Mutating a nanobody against a cytochrome c domain-containing protein

Target, a cytochrome c domain-containing protein from Boreoeutheria: MKLPGALLLLGAALLLTSGGDCGICPAIKEEVGLLVGPSVPDYLMFVEKYKKDNATLENAKNLKTCVDNKLTEEDKENVLSLLARIDANKYC

Starting nanobody, numbered sequentially like the target: QVQLQESGGGLVQAGGSLRLSCAASGRTISGYLMGWYRQAPGKERELVATIYSSGYTDYADSVRGRFTIARDNAKNTVYLQMNSLNPEDTAVYYCNAKKMDEESLRVYDYWGQGTQVTVSS

All structures and binding effects described here were computed, not observed experimentally.

The first candidate, Tyr56Asp in CDR2, was predicted to be severely damaging. The tyrosine had rested against the target's Leu44, Asn54 and Leu57 and hydrogen-bonded to its Glu58. With aspartate, no reliable binding mode emerged, plausibly because a short acid covers little nonpolar surface and repels a glutamate.

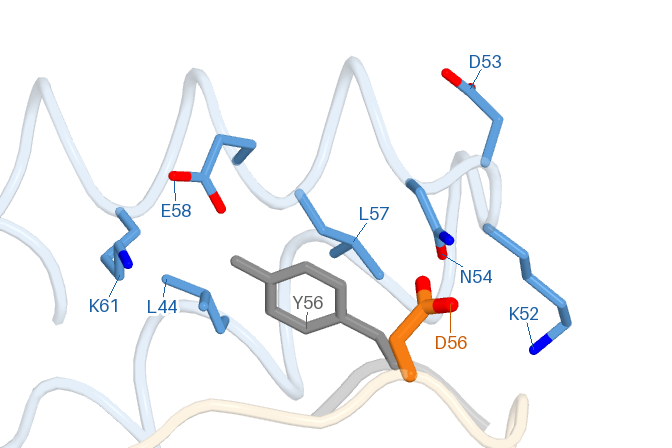
Tyr56Asp overlaid on the earlier pose near target Leu44, Leu57 and Glu58, with the old side chain gray, the new one orange and target residues blue. Only one of the repeated predictions is pictured each time, with dashes for its possible hydrogen bonds; some don't hold up in repeat predictions, and the text doesn't count them.

With Leu33Met/Thr50Trp/Ser54Tyr, spanning CDR1 and CDR2, predicted binding was essentially unchanged. The nanobody sat differently, however. Met33 kept the target's Met45 but lost Pro41, Trp50 hydrogen-bonded to its Glu30, and position 54 left Glu48 for Pro38, Ser39 and Asp42. The starting sequence remained the working design.

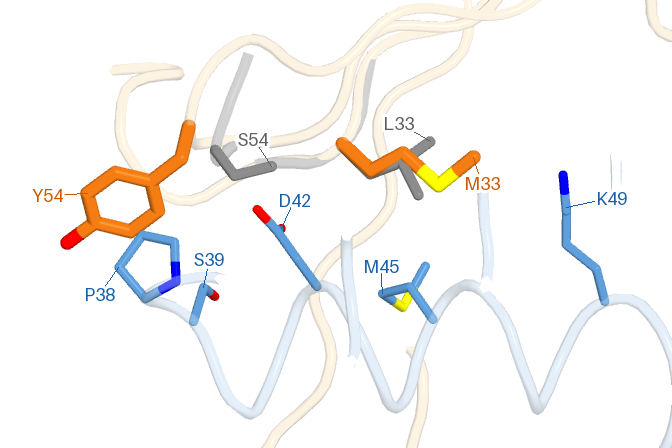
Ser54Tyr and Leu33Met with target Pro38, Ser39, Asp42 and Met45, the earlier binder superimposed.

Leu33Ile/Met100Val/Leu105Phe lowered predicted affinity. This candidate also bound in another orientation, with CDR3 residue 105 moving from the target's Glu30 and Lys49 to the Leu44 and Leu57 patch previously held by the binder's Tyr56. No single mutation could be blamed.

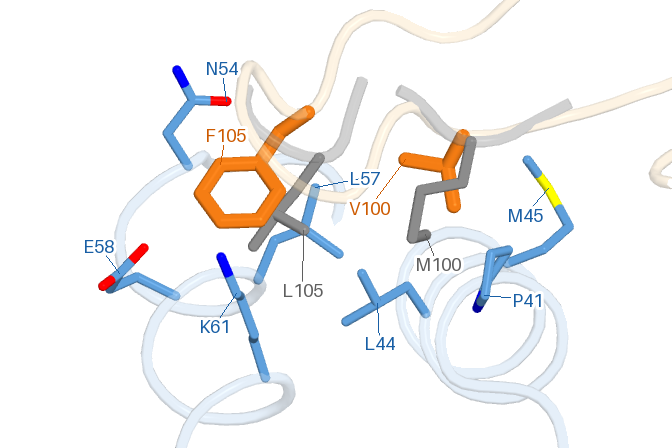
Leu105Phe and Met100Val with target Pro41, Leu44, Met45 and Leu57, the earlier binder superimposed.

Predicted binding was sharply reduced by Tyr52Glu. This CDR2 ring had lain across the target's Pro41, Leu44, Met45 and Glu48, and the mutant could not be placed with confidence. A carboxylate is probably a poor fit for a largely hydrophobic surface with an acid at its edge.

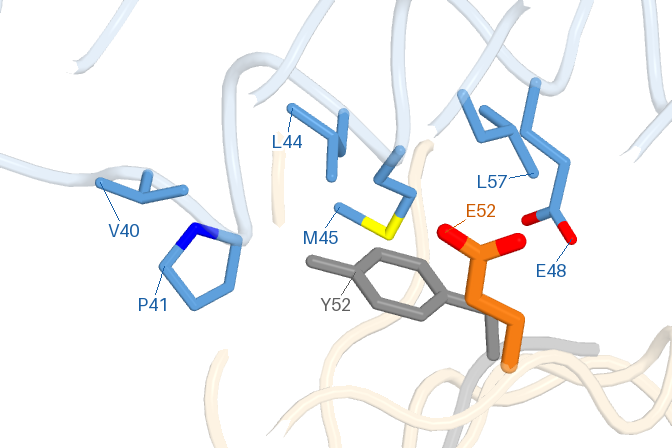
Tyr52Glu overlaid on the earlier pose beside target Pro41, Leu44, Met45 and Glu48.

Glu102Trp, in CDR3, was predicted to be damaging. The glutamate had only grazed the target's Lys49, whereas tryptophan lay against both Lys49 and Phe46. But the binder's Leu105 lost its own hold on Lys49, and this, along with removing a negative charge near the lysine, may have outweighed the added packing.

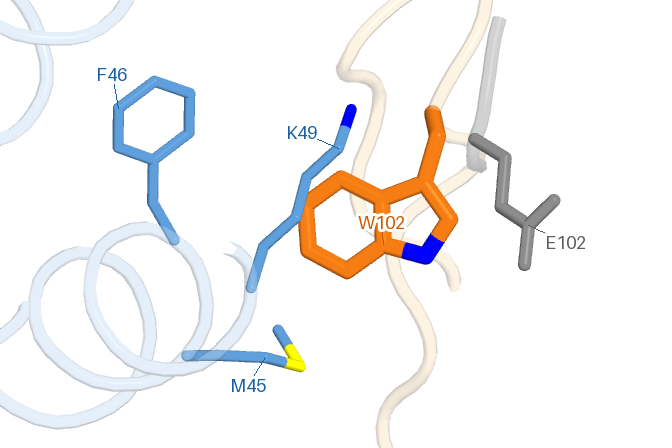
Glu102Trp beside target Met45, Phe46 and Lys49.

Val107Phe, also in CDR3, was predicted to be tolerated. The ring retained valine's contacts with the target's Asp42 and Met45 and reached Leu34 as well. There was apparently room for bulk but no clear benefit, so valine stayed.

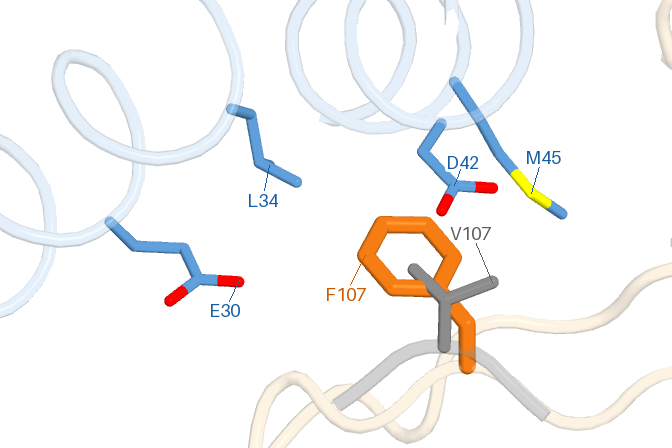
Val107Phe among target Glu30, Leu34, Asp42 and Met45.

Predicted affinity was lower for Lys98Glu. This CDR3 lysine had formed a salt bridge with the target's Asp42 while leaning on Pro41 and Met45. Glutamate merely brushed Met45 in an altered pose, consistent with the loss of an anchoring charge pair.

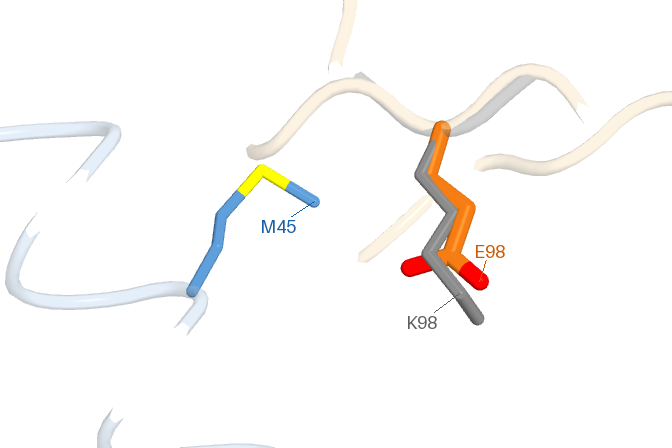
Lys98Glu near target Met45, the earlier binder superimposed.

Tyr56Val greatly reduced predicted binding. Valine still touched the target's Leu57 but reached neither Leu44 nor Asn54, and could not hydrogen-bond to Glu58. Hydrophobicity alone therefore seemed insufficient here.

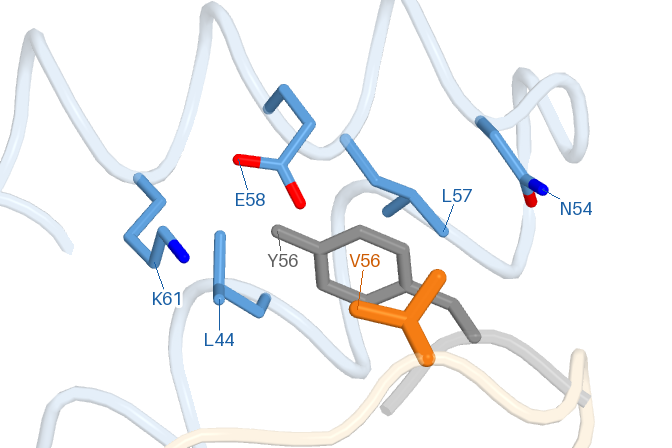
Tyr56Val facing target Leu44, Asn54, Leu57 and Glu58.

Ser54Ile, in CDR2, was predicted to be advantageous. It gave up serine's side-chain hydrogen bond to the target's Glu48 but kept the backbone one, and added packing against Lys52, Asp53 and Leu57. The binder's Tyr52 now reached Leu57 too. The extra buried surface probably more than repaid the lost bond, and this became the working design.

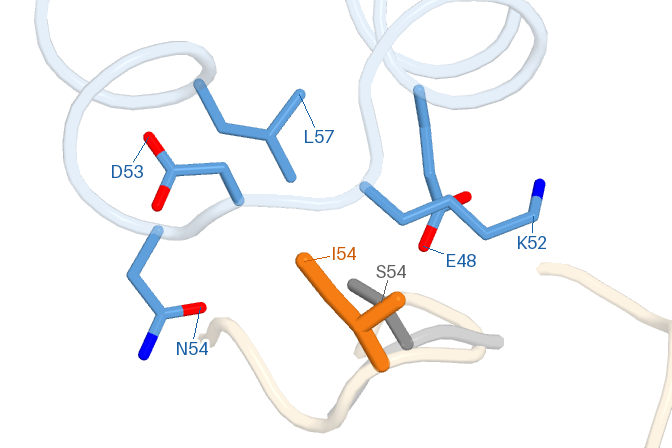
Ser54Ile among target Glu48, Lys52, Asp53 and Leu57.

Next door, Ser53Gln improved predicted binding further. Again the backbone hydrogen bond to the target's Glu48 survived while the hydroxyl's bond gave way to packing, here against Glu48 itself. The binder's Ile54 also gained contact with the target's Asn54, suggesting a snugger loop. Gln53 joined Ile54 in the working design.

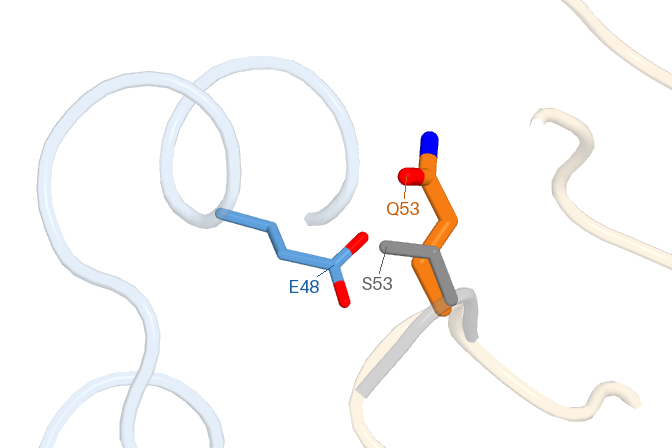
Ser53Gln beside target Glu48.

On this new background, Lys98Glu was predicted to be strongly damaging. The glutamate still lay on the target's Met45, but it lost Pro41 and put a negative charge close to Asp42. Attraction had likely turned into repulsion.

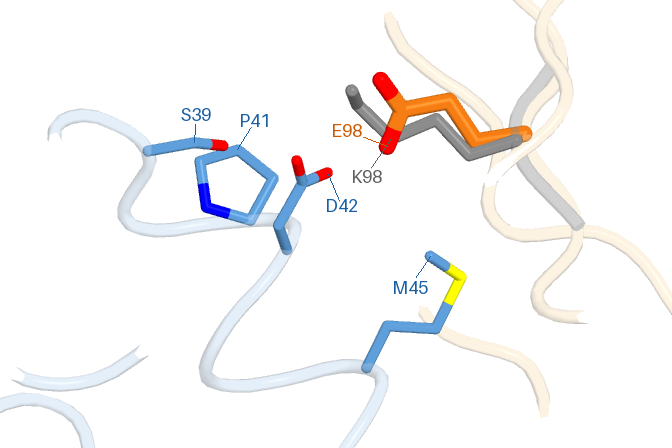
Lys98Glu near target Pro41, Asp42 and Met45.

Ser104Thr, in CDR3, gave a much lower predicted affinity. Neither residue touched the target consistently, so the contacts offered no explanation.

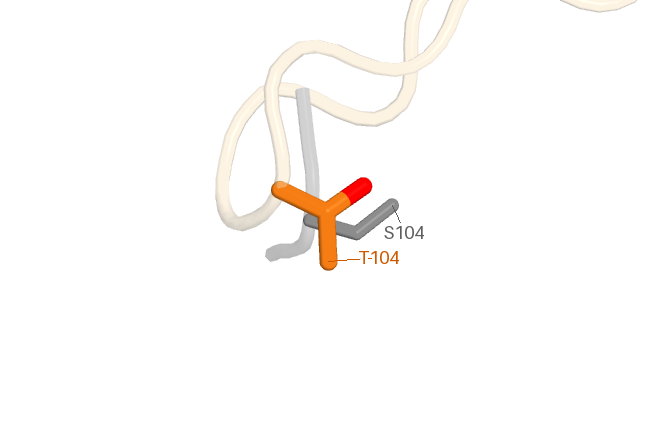
Ser104Thr with the earlier binder superimposed and no target residue close enough to draw.

Leu105Met left predicted binding about where it was. Methionine stayed on the target's Glu30 and exchanged Lys49 for Phe46, apparently an even trade between similarly sized nonpolar side chains. Leucine was retained.

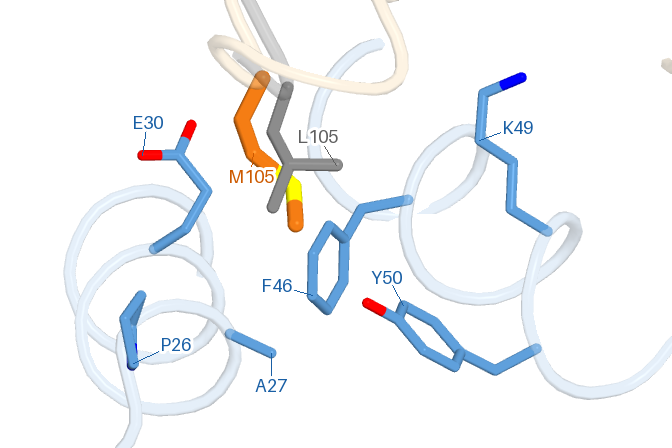
Leu105Met among target Glu30, Phe46 and Lys49.

Tyr56Ser was predicted to be highly damaging. Serine only skimmed the target's Asn54 and Leu57, its hydroxyl presumably too close to the backbone to reach Glu58. The nearby salt bridge from the binder's Asp58 to the target's Lys61 also disappeared, hinting that the ring supported that part of the interface.

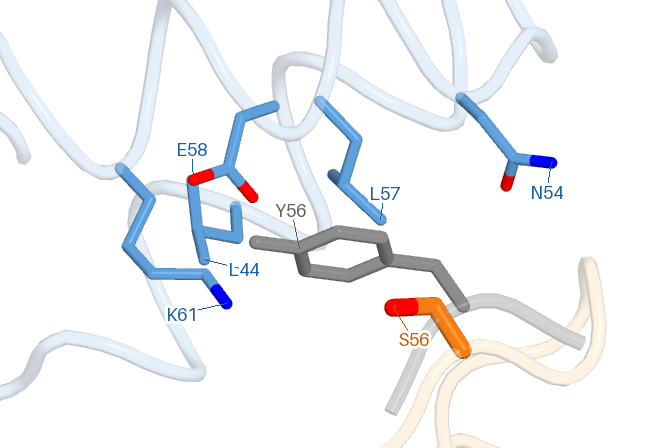
Tyr56Ser facing target Asn54, Leu57, Glu58 and Lys61.

Predicted affinity was higher with Gly31Asn/Leu33Val/Ser104Thr. In CDR1, Val33 kept the target's Met45 but released Pro41, which the binder's Thr50 picked up. Asn31 and Thr104 made no stable contact, and the binder's Asp109 came near the like-charged target Asp42. These shifts hardly explained the gain, and since Ser104Thr alone had fared so poorly, context may have mattered. All three mutations entered the working design, with none individually credited.

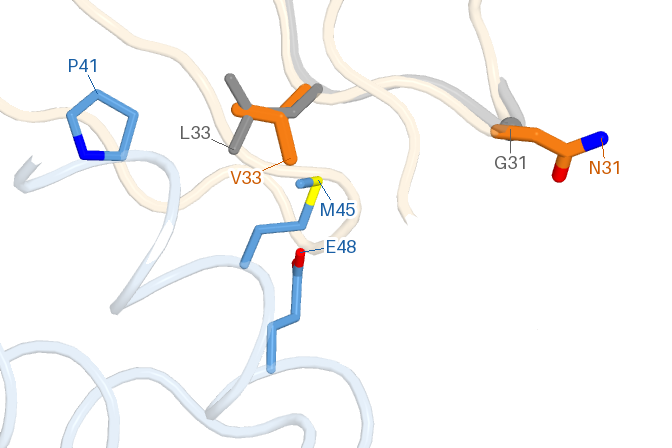
Leu33Val and Gly31Asn with target Pro41, Met45 and Glu48.

Repeating Tyr56Ser in this working design again cut predicted binding steeply. The nanobody adopted a different pose, with serine hydrogen-bonded to the target's Glu30, in place of tyrosine's contacts with Leu44, Asn54, Leu57 and Glu58. The ring seemed to help fix the orientation.

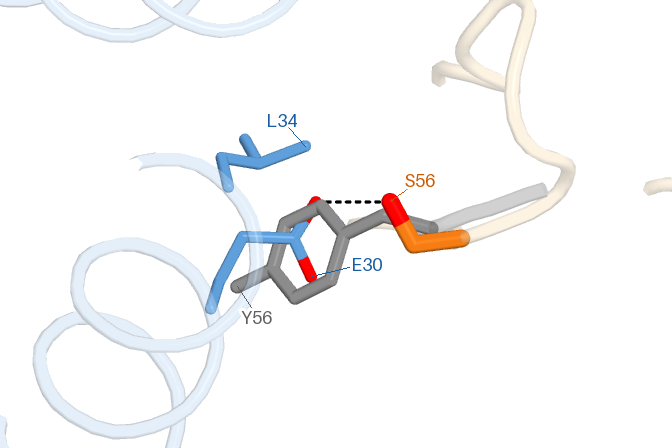
Tyr56Ser near target Glu30 and Leu34, the earlier binder superimposed.

Tyr52Asp/Ile54Phe/Lys98Leu was predicted to be severely damaging. No dependable pose was found once the ring on the target's Pro41, Leu44 and Leu57, the isoleucine by Glu48 and the salt bridge to Asp42 had all been replaced. The acid at position 52 echoed Tyr52Glu, but the individual effects could not be separated.

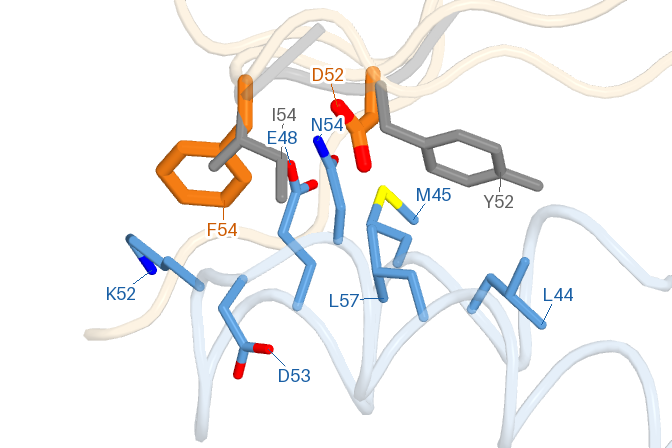
Ile54Phe and Tyr52Asp overlaid on the earlier pose near target Leu44, Glu48 and Leu57.

For Val33Leu/Ile54Ala/Tyr56Leu, predicted affinity was far lower. Leu33 regained the target's Pro41, but Ala54 no longer reached Asn54 or Leu57. Leu56 touched Leu57 and made a backbone hydrogen bond to Asn54, yet lost Leu44 and Glu58. Thinner CDR2 packing was a plausible cause, though the mutations came together.

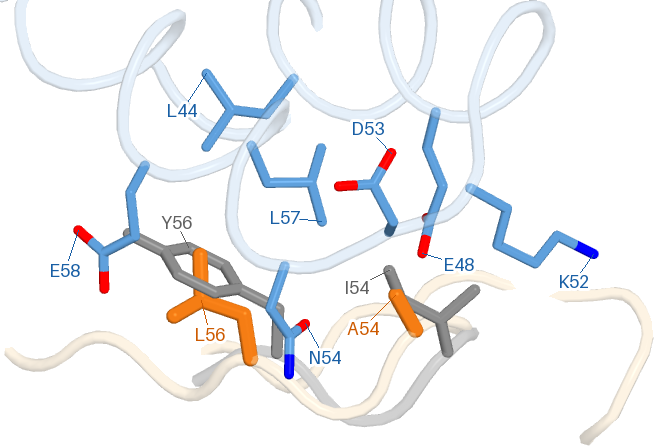
Ile54Ala and Tyr56Leu near target Leu44, Glu48, Leu57 and Glu58.

Gln53Ser/Ile54Ser/Tyr56Phe also reduced predicted binding greatly. The serines bonded to the target's Asp42 instead of Glu48, and Phe56 lay on Glu30 and Leu34, away from tyrosine's site. Both serines had held Glu48 in the starting design, which cast suspicion on the missing tyrosine hydroxyl, but Tyr56Phe was never tested alone.

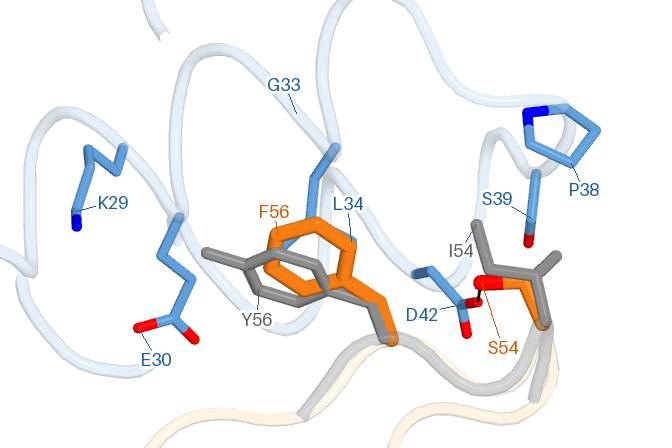
Ile54Ser and Tyr56Phe with target Glu30, Leu34 and Asp42, the earlier binder superimposed.

The best design overall carried Gly31Asn/Leu33Val/Ser53Gln/Ser54Ile/Ser104Thr, with a confidently modelled interface and much higher predicted affinity than the start.

Final sequence: QVQLQESGGGLVQAGGSLRLSCAASGRTISNYVMGWYRQAPGKERELVATIYQIGYTDYADSVRGRFTIARDNAKNTVYLQMNSLNPEDTAVYYCNAKKMDEETLRVYDYWGQGTQVTVSS

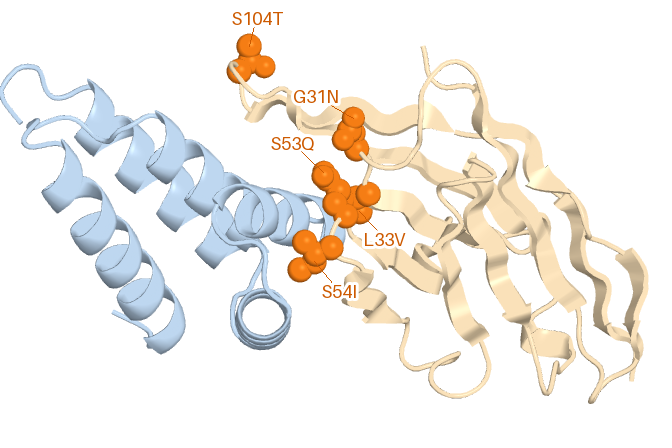
The final complex, with the target pale blue, the binder pale orange and the mutated side chains as orange spheres.

For this target, the predictions favored a binder that covers the helical surface of Pro41, Leu44, Met45 and Leu57 and complements the charges around it. CDR2 carried much of that interface. It did best with tyrosine at 52 on the hydrophobic patch and tyrosine at 56, long enough to span the target's Leu44 and Leu57 and hydrogen-bond to Glu58. At binder positions 53 and 54, glutamine and isoleucine were preferred to serine, adding packing while preserving backbone bonds to the target's Glu48.

Around this core, the models favored Lys98 opposite the target's Asp42, and retained salt bridges from the binder's Asp58 and Glu102 to the target's Lys61 and Lys49, respectively. Nonpolar side chains suited CDR3 positions 105 and 107, with some latitude in shape. The predictions argued against acids at binder positions 52, 56 and 98, smaller side chains at 56, and tryptophan at 102, and against assuming that a position without target contacts, such as 104, can be changed freely.